# Mutating a minibinder against a COQ10 START domain protein

The target was the Coenzyme Q-binding protein COQ10 START domain-containing protein from Pseudomonadota.

Target sequence: MIHIHKTALVPYRSRDMFTLVNDIDAYPRFLPWCKSTTILSQTSSQIVATITMGSVGLEKSFTTTNVIKPDESIEIHLLEGPFSQLQGRWTFQPLGEEGCKISLTMEFEISNQLLRMSLGPIFSKIVNSLVDAFVQRANELYGKS

Starting minibinder: QPDLLLAIAVEAFQQSKHTSVDDAVAAILKGKFGFSKAARKEVKKNKKTFKAQYKFVKKIMNADDDDDDD

Predicted starting complex, target first:
Amino acid sequence: MIHIHKTALVPYRSRDMFTLVNDIDAYPRFLPWCKSTTILSQTSSQIVATITMGSVGLEKSFTTTNVIKPDESIEIHLLEGPFSQLQGRWTFQPLGEEGCKISLTMEFEISNQLLRMSLGPIFSKIVNSLVDAFVQRANELYGKS
Amino acid sequence: QPDLLLAIAVEAFQQSKHTSVDDAVAAILKGKFGFSKAARKEVKKNKKTFKAQYKFVKKIMNADDDDDDD
């Protein structure tokens, strides 16, 4: 079981950071590992989505159900994919009126040896970089100058 | 077989992080990284797909790397 925990402090409201992370349709535009996304269903409290990682000649897909507390948290649960286990949690903690502590905890396991040797290192790097990728995107969308 | 090609790409990258994709393919086919004959044959048979996978691995694993020289 691989455990990853990352945090960042940002000068953007928790609502804005939540909206950015919850907009799964936008992921292929700014996450270089993300080839495509498909929203299978969506309400204010739940998203079921398939995320395809890769590029030309490489595709690995997984489907999650995300349990949402609007503006506060997103819990990620695996429905289907190359992982034997995948779960995660985003949290968006307000810091005063204009700031936010964004946090990600992710855990995954790959029981298939060939996939663990191939996808394991790749996914670990992707997840370790996720918080920073969203901070960079937030700077692009919300930052002044 | 796609999973095998990706595993070969990850292993080859981990052993030779600065090698260009063409040099990595040549080195694999010459037996430099110790892959089996079956693994090397799979790379040769699927050279275009392997190159795409190797480039992806290199891009992802170097995402926070400031060294762009190949």

Every structure and binding outcome described here came from computation, with no experimental measurement.

## Round 1: A7Y and A63L

A7Y and A63L together were predicted to stabilize the complex, and the variant became the template. In binder helix 1, A7 had rested against target S118, whereas the larger tyrosine reached L114 and M117. In helix 4, A63 had lacked a lasting contact, but leucine met target S129. Either mutation could have helped by burying more surface.

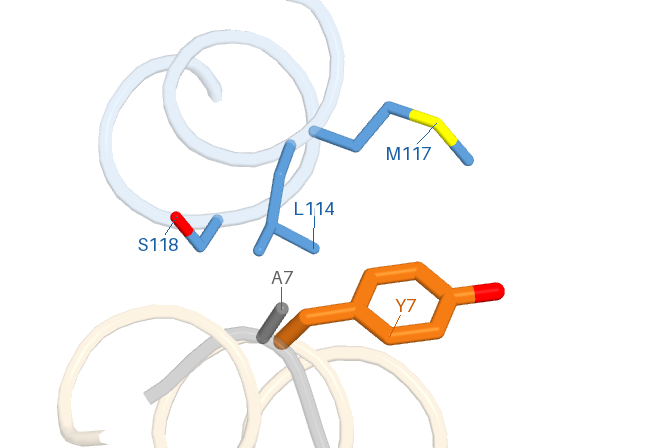
A7Y beside target L114, M117 and S118, with the old side chain gray, the new one orange and target residues blue. These views use one predicted model apiece and draw its polar contacts as dashes; the text follows the consensus of the predictions, so the two can differ.

## Round 2: F56M and I60Q

With F56M and I60Q, predicted affinity fell sharply, and the template was kept. Both positions lay in helix 4, where F56 had lain against target W33, G54 and L58, and I60 against W33, I122, K125 and I126. The variant could not be placed reliably. Losing a rigid ring and putting an amide into largely nonpolar surroundings were both plausible causes.

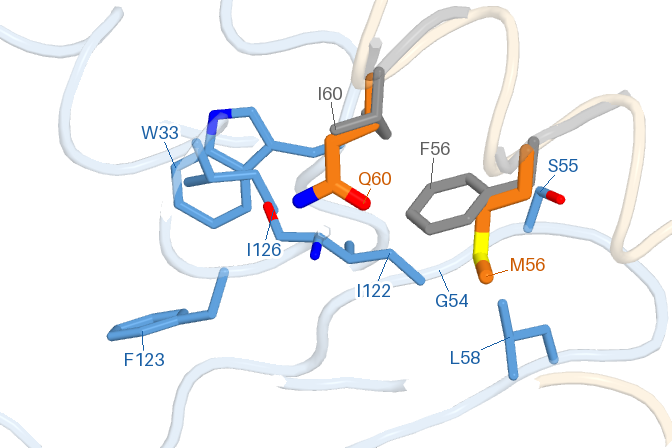
F56M and I60Q, overlaid on the template's pose, with target W33, L58, I122 and I126.

## Round 3: A52E and I60V

The variant carrying A52E and I60V outperformed the template in silico and replaced it. In helix 4, A52 had only grazed target S55 and V56, while glutamate settled against V56. V60 gave up target W33 but retained I122, K125 and I126, and binder Q53 gained contact with target L58. The smaller valine may have let the helix seat better, although its effect was not separated from that of E52.

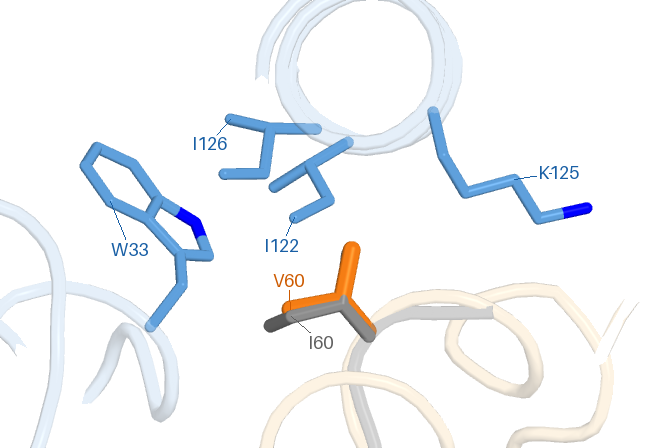
I60V with target W33, I122, K125 and I126.

## Round 4: E52L, D64N and D66E

E52L, D64N and D66E, all in helix 4, left predicted affinity essentially unchanged and were not retained. Leucine met target V56 as glutamate had, suggesting that this contact needed no charge. N64 forfeited a salt bridge to target K125 and only brushed N128, S129 and D132, so that bridge appeared dispensable. Position 66 had no stable contact in either form.

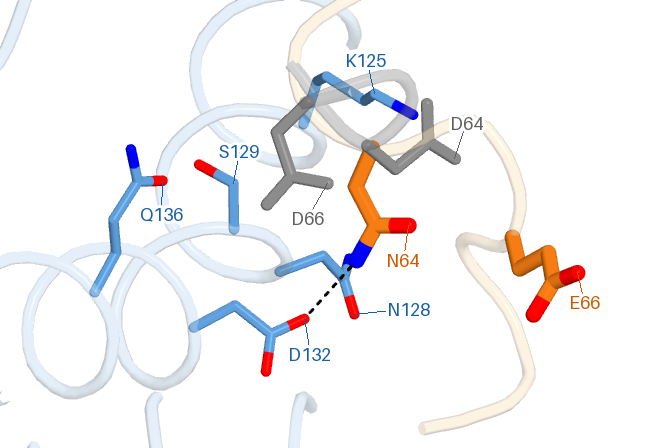
D64N and D66E with target K125, N128, S129, D132 and Q136.

## Round 5: D3W and L6Q

D3W with L6Q gave a far poorer predicted binder, which was discarded. In helix 1, D3 had formed a salt bridge with target K60 and touched L114, while L6 had nestled against L58, S118 and I122. No dependable pose emerged for the variant. Removing the charge pair, making a hydrophobic contact polar, or both could have been responsible.

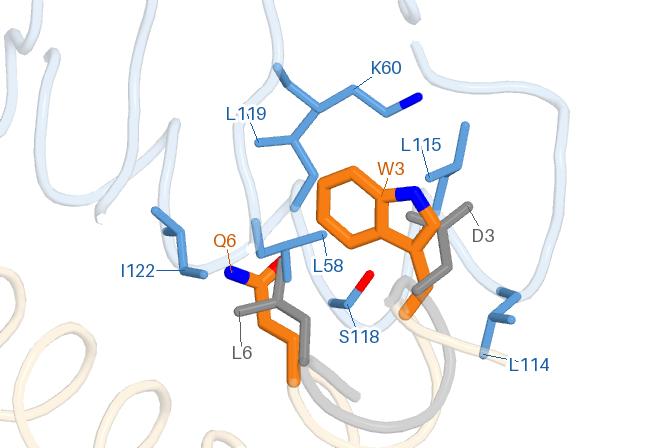
D3W and L6Q with target L58, K60, L114, S118 and I122.

## Round 6: L6F and I28V

L6F and I28V performed on a par with the template in silico, so it stayed. F6 preserved leucine's contacts and added target L119, while position 28, in helix 2, remained uninvolved. Binder V57 gained target I122, but binder V10 lost P121. Position 6 apparently accommodated a larger hydrophobe without net benefit.

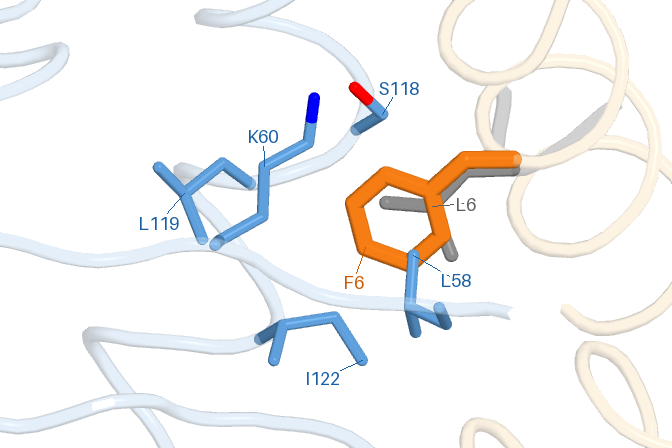
L6F with target L58, S118, L119 and I122.

## Round 7: P2A and E11Q

The helix 1 mutations P2A and E11Q made little difference to predicted binding and were set aside. Neither original residue had engaged the target consistently. A2 did not either, and Q11 only skimmed target M117, probably too lightly to matter.

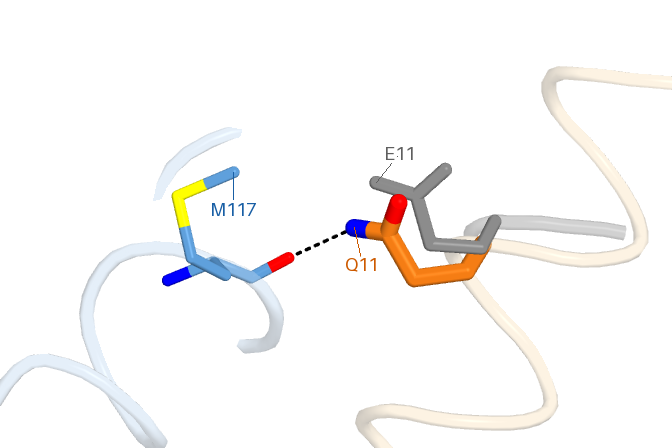
E11Q beside target M117.

## Round 8: K59R and D66N

Predicted stability held roughly level with K59R and D66N, and the template was unchanged. In helix 4, K59 had leaned on target P32 and hydrogen-bonded to its backbone. Arginine kept the packing without the bond, which therefore seemed inessential. N66, like D66, found no lasting partner.

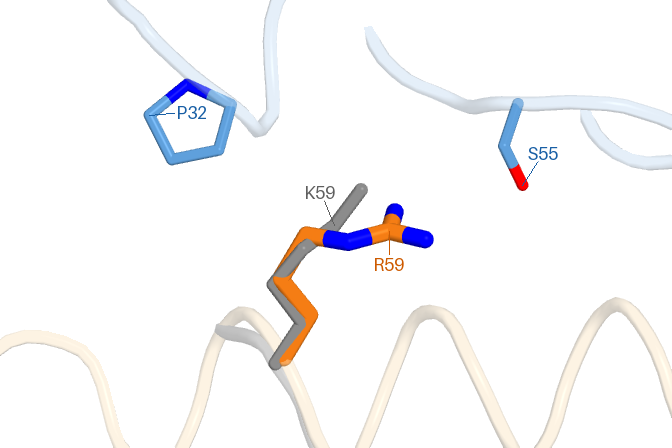
K59R with target P32 and S55.

## Round 9: L4F and Q14M

L4F and Q14M, both in helix 1, were predicted neither to boost nor to diminish binding appreciably, and were not adopted. Phenylalanine turned a glancing contact with target L114 into a fuller one, while M14 remained as marginal to target P121 as Q14 had been. Extra hydrophobicity at these edges seemed to offer little.

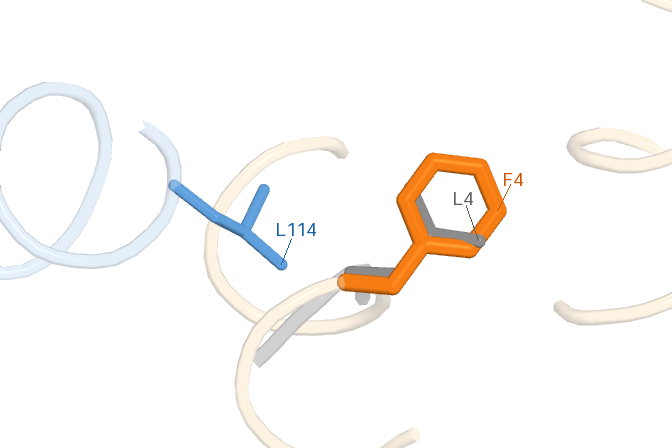
L4F beside target L114.

## Round 10: L4F, V60Y and M61Y

Combining L4F, V60Y and M61Y was predicted to destabilize the complex severely, so the template stood. V60 had fitted against target I122, K125 and I126, and its helix 4 neighbor M61 against P121, I122 and K125. The variant's position on the target was uncertain. Because L4F had been tolerated in round 9, crowding by one or both tyrosines was the likelier explanation.

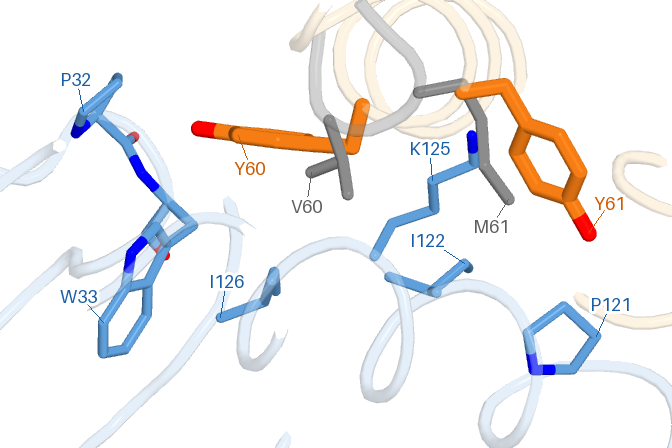
V60Y and M61Y with target W33, P121, I122, K125 and I126.

## Round 11: F56L and V60A

The F56L and V60A variant underperformed badly in silico and was dropped. No trustworthy pose was obtained. Both mutations shrank hydrophobic side chains, which may have left gaps beside target W33 and L58 at position 56, and beside I122 and I126 at position 60.

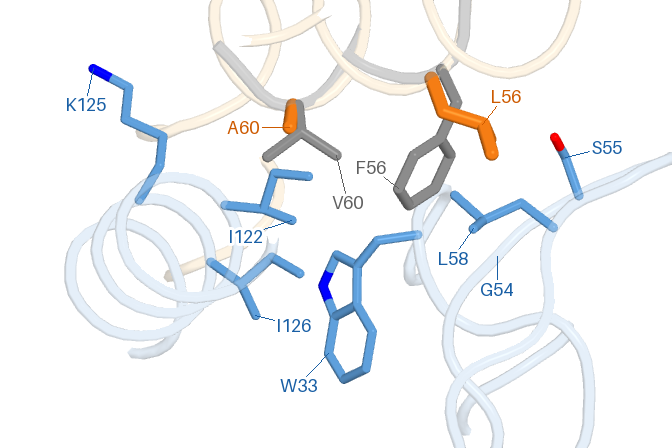
F56L and V60A, superimposed on the template's pose, with target W33, L58, I122 and I126.

## Round 12: D3L and Y7V

D3L and Y7V were predicted to diminish binding greatly and were not carried forward. L3 lay against target L114 and L115 but could not form aspartate's salt bridge with K60. V7 still reached target L114 and M117, though with a smaller side chain, and binder F56 gained target I122. As in round 5, the lost charge pair was a suspect, but removal of the tyrosine ring could also have contributed.

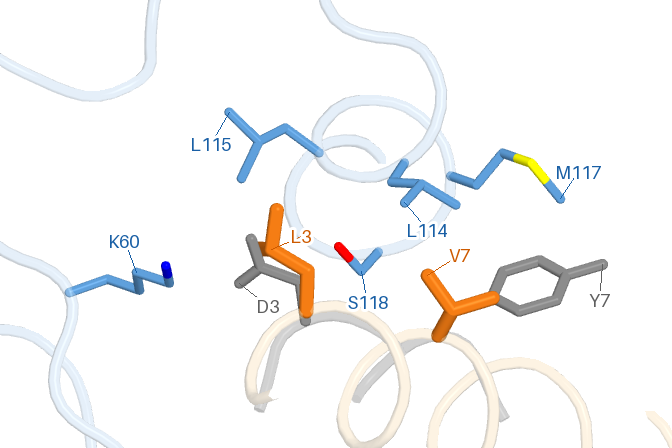
D3L and Y7V with target K60, L114, L115 and M117.

## Round 13: F56L and K59R

Predicted affinity dropped steeply with F56L and K59R, leaving the template in place. L56 retained target G54 and L58 but lost W33. R59 again lacked the hydrogen bond to target P32, and binder E52 slipped off target V56. Since K59R had been tolerated in round 8, the result pointed to F56L, and probably to the loss of aromatic packing against W33.

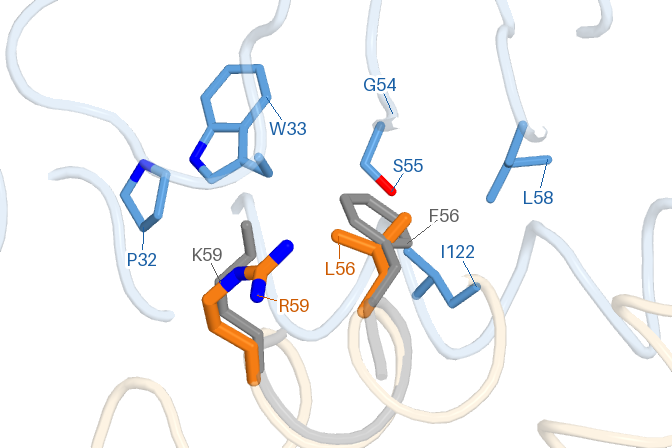
F56L and K59R with target P32, W33, G54 and L58.

## Round 14: E11Q, K17P and Q53I

E11Q, K17P and Q53I yielded a better predicted binder, which became the template. Q11 now hydrogen-bonded to the backbone of target M117, while loop position 17 still made no regular contact. In helix 4, Q53 had bonded to the backbone of target G57 and pressed against L58, but isoleucine merely grazed them.

Elsewhere, binder F56 gained target S55, and binder V57 gained target I122 as L6 lost it. Binder D64 came near the like-charged target D132. These mixed changes did not clearly explain the gain, especially as E11Q had brought no benefit in round 7.

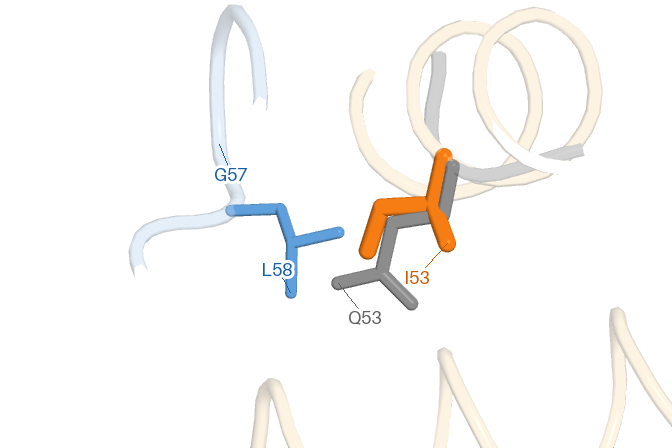
Q53I with target G57 and L58.

## Round 15: P2I and V60Y

P2I and V60Y caused a large fall in predicted affinity and were rejected. I2, like proline, stayed at the fringe near target G57, also brushing L58. Y60 kept target I126 but exchanged I122 and K125 for P32 and W33, hydrogen-bonding to their backbones.

Binder L6 and F56 picked up target I122, but V57 lost it, V10 lost target P121, and K59 lost its bond to P32. Consistent with round 10, tyrosine seemed too bulky at position 60, even with new hydrogen bonds.

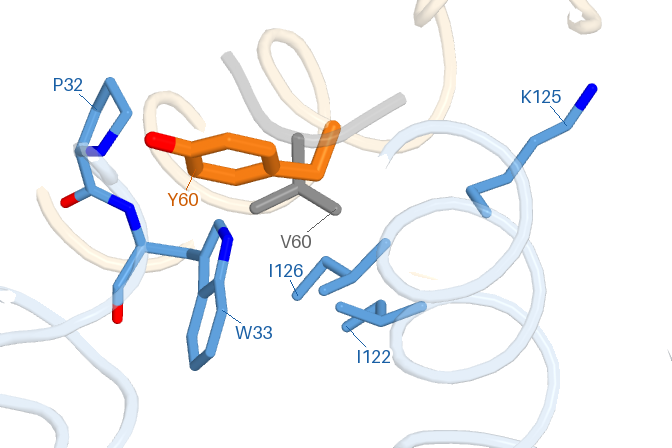
V60Y with target P32, W33, I122, K125 and I126.

## Round 16: F56G and L63F

F56G with L63F was predicted to destabilize the complex strongly, and the template was retained. Glycine lost target W33 and G54 and kept only faint contact with S55, V56 and L58. F63 added target P32 and K125 to S129, but binder K59 lost P32 and V57 lost I122. The missing ring at position 56 was the likely cause, perhaps compounded by glycine's low helix propensity or the bulk of F63.

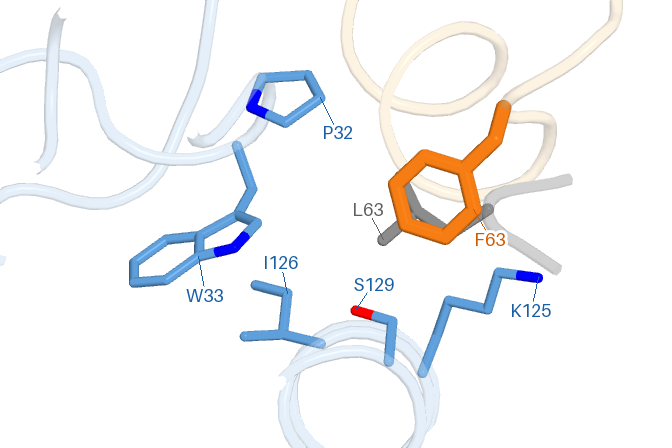
L63F with target P32, W33, K125, I126 and S129.

## The final design

The round 14 variant was the best overall, carrying A7Y, E11Q, K17P, A52E, Q53I, I60V and A63L. It was a far better predicted binder than the starting design, and its interface was modelled with confidence.

Final sequence: QPDLLLYIAVQAFQQSPHTSVDDAVAAILKGKFGFSKAARKEVKKNKKTFKEIYKFVKKVMNLDDDDDDD

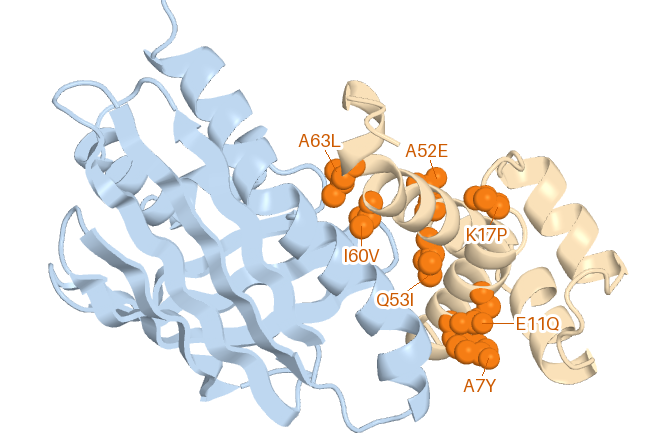
The final complex, with the target pale blue, the binder pale orange and side chains that differ from the start as orange spheres.

## What the predictions favored

Binder helices 1 and 4 carried the interface. In helix 4, the predictions favored phenylalanine at position 56, against target W33 and L58, and a compact branched hydrophobe such as valine at 60, against I122, K125 and I126. Binder E52, V57, M61 and L63 supplied surrounding packing.

In helix 1, they favored aspartate at 3, paired with target K60, leucine or phenylalanine at 6, and tyrosine at 7, against target L114 and M117. Binder V10 covered target S118, P121 and I122, and Q11 bonded to the M117 backbone.

The changes to avoid were loss of the ring at 56, tyrosine at 60 and, less certainly, alanine or glutamine at 60, hydrophobes at 3, glutamine at 6 and valine at 7. Mutations were always made in combination, so these individual preferences remained inferences. Extra peripheral contacts and new hydrogen bonds did not reliably raise predicted affinity, which seemed to depend more on a close hydrophobic fit at the center.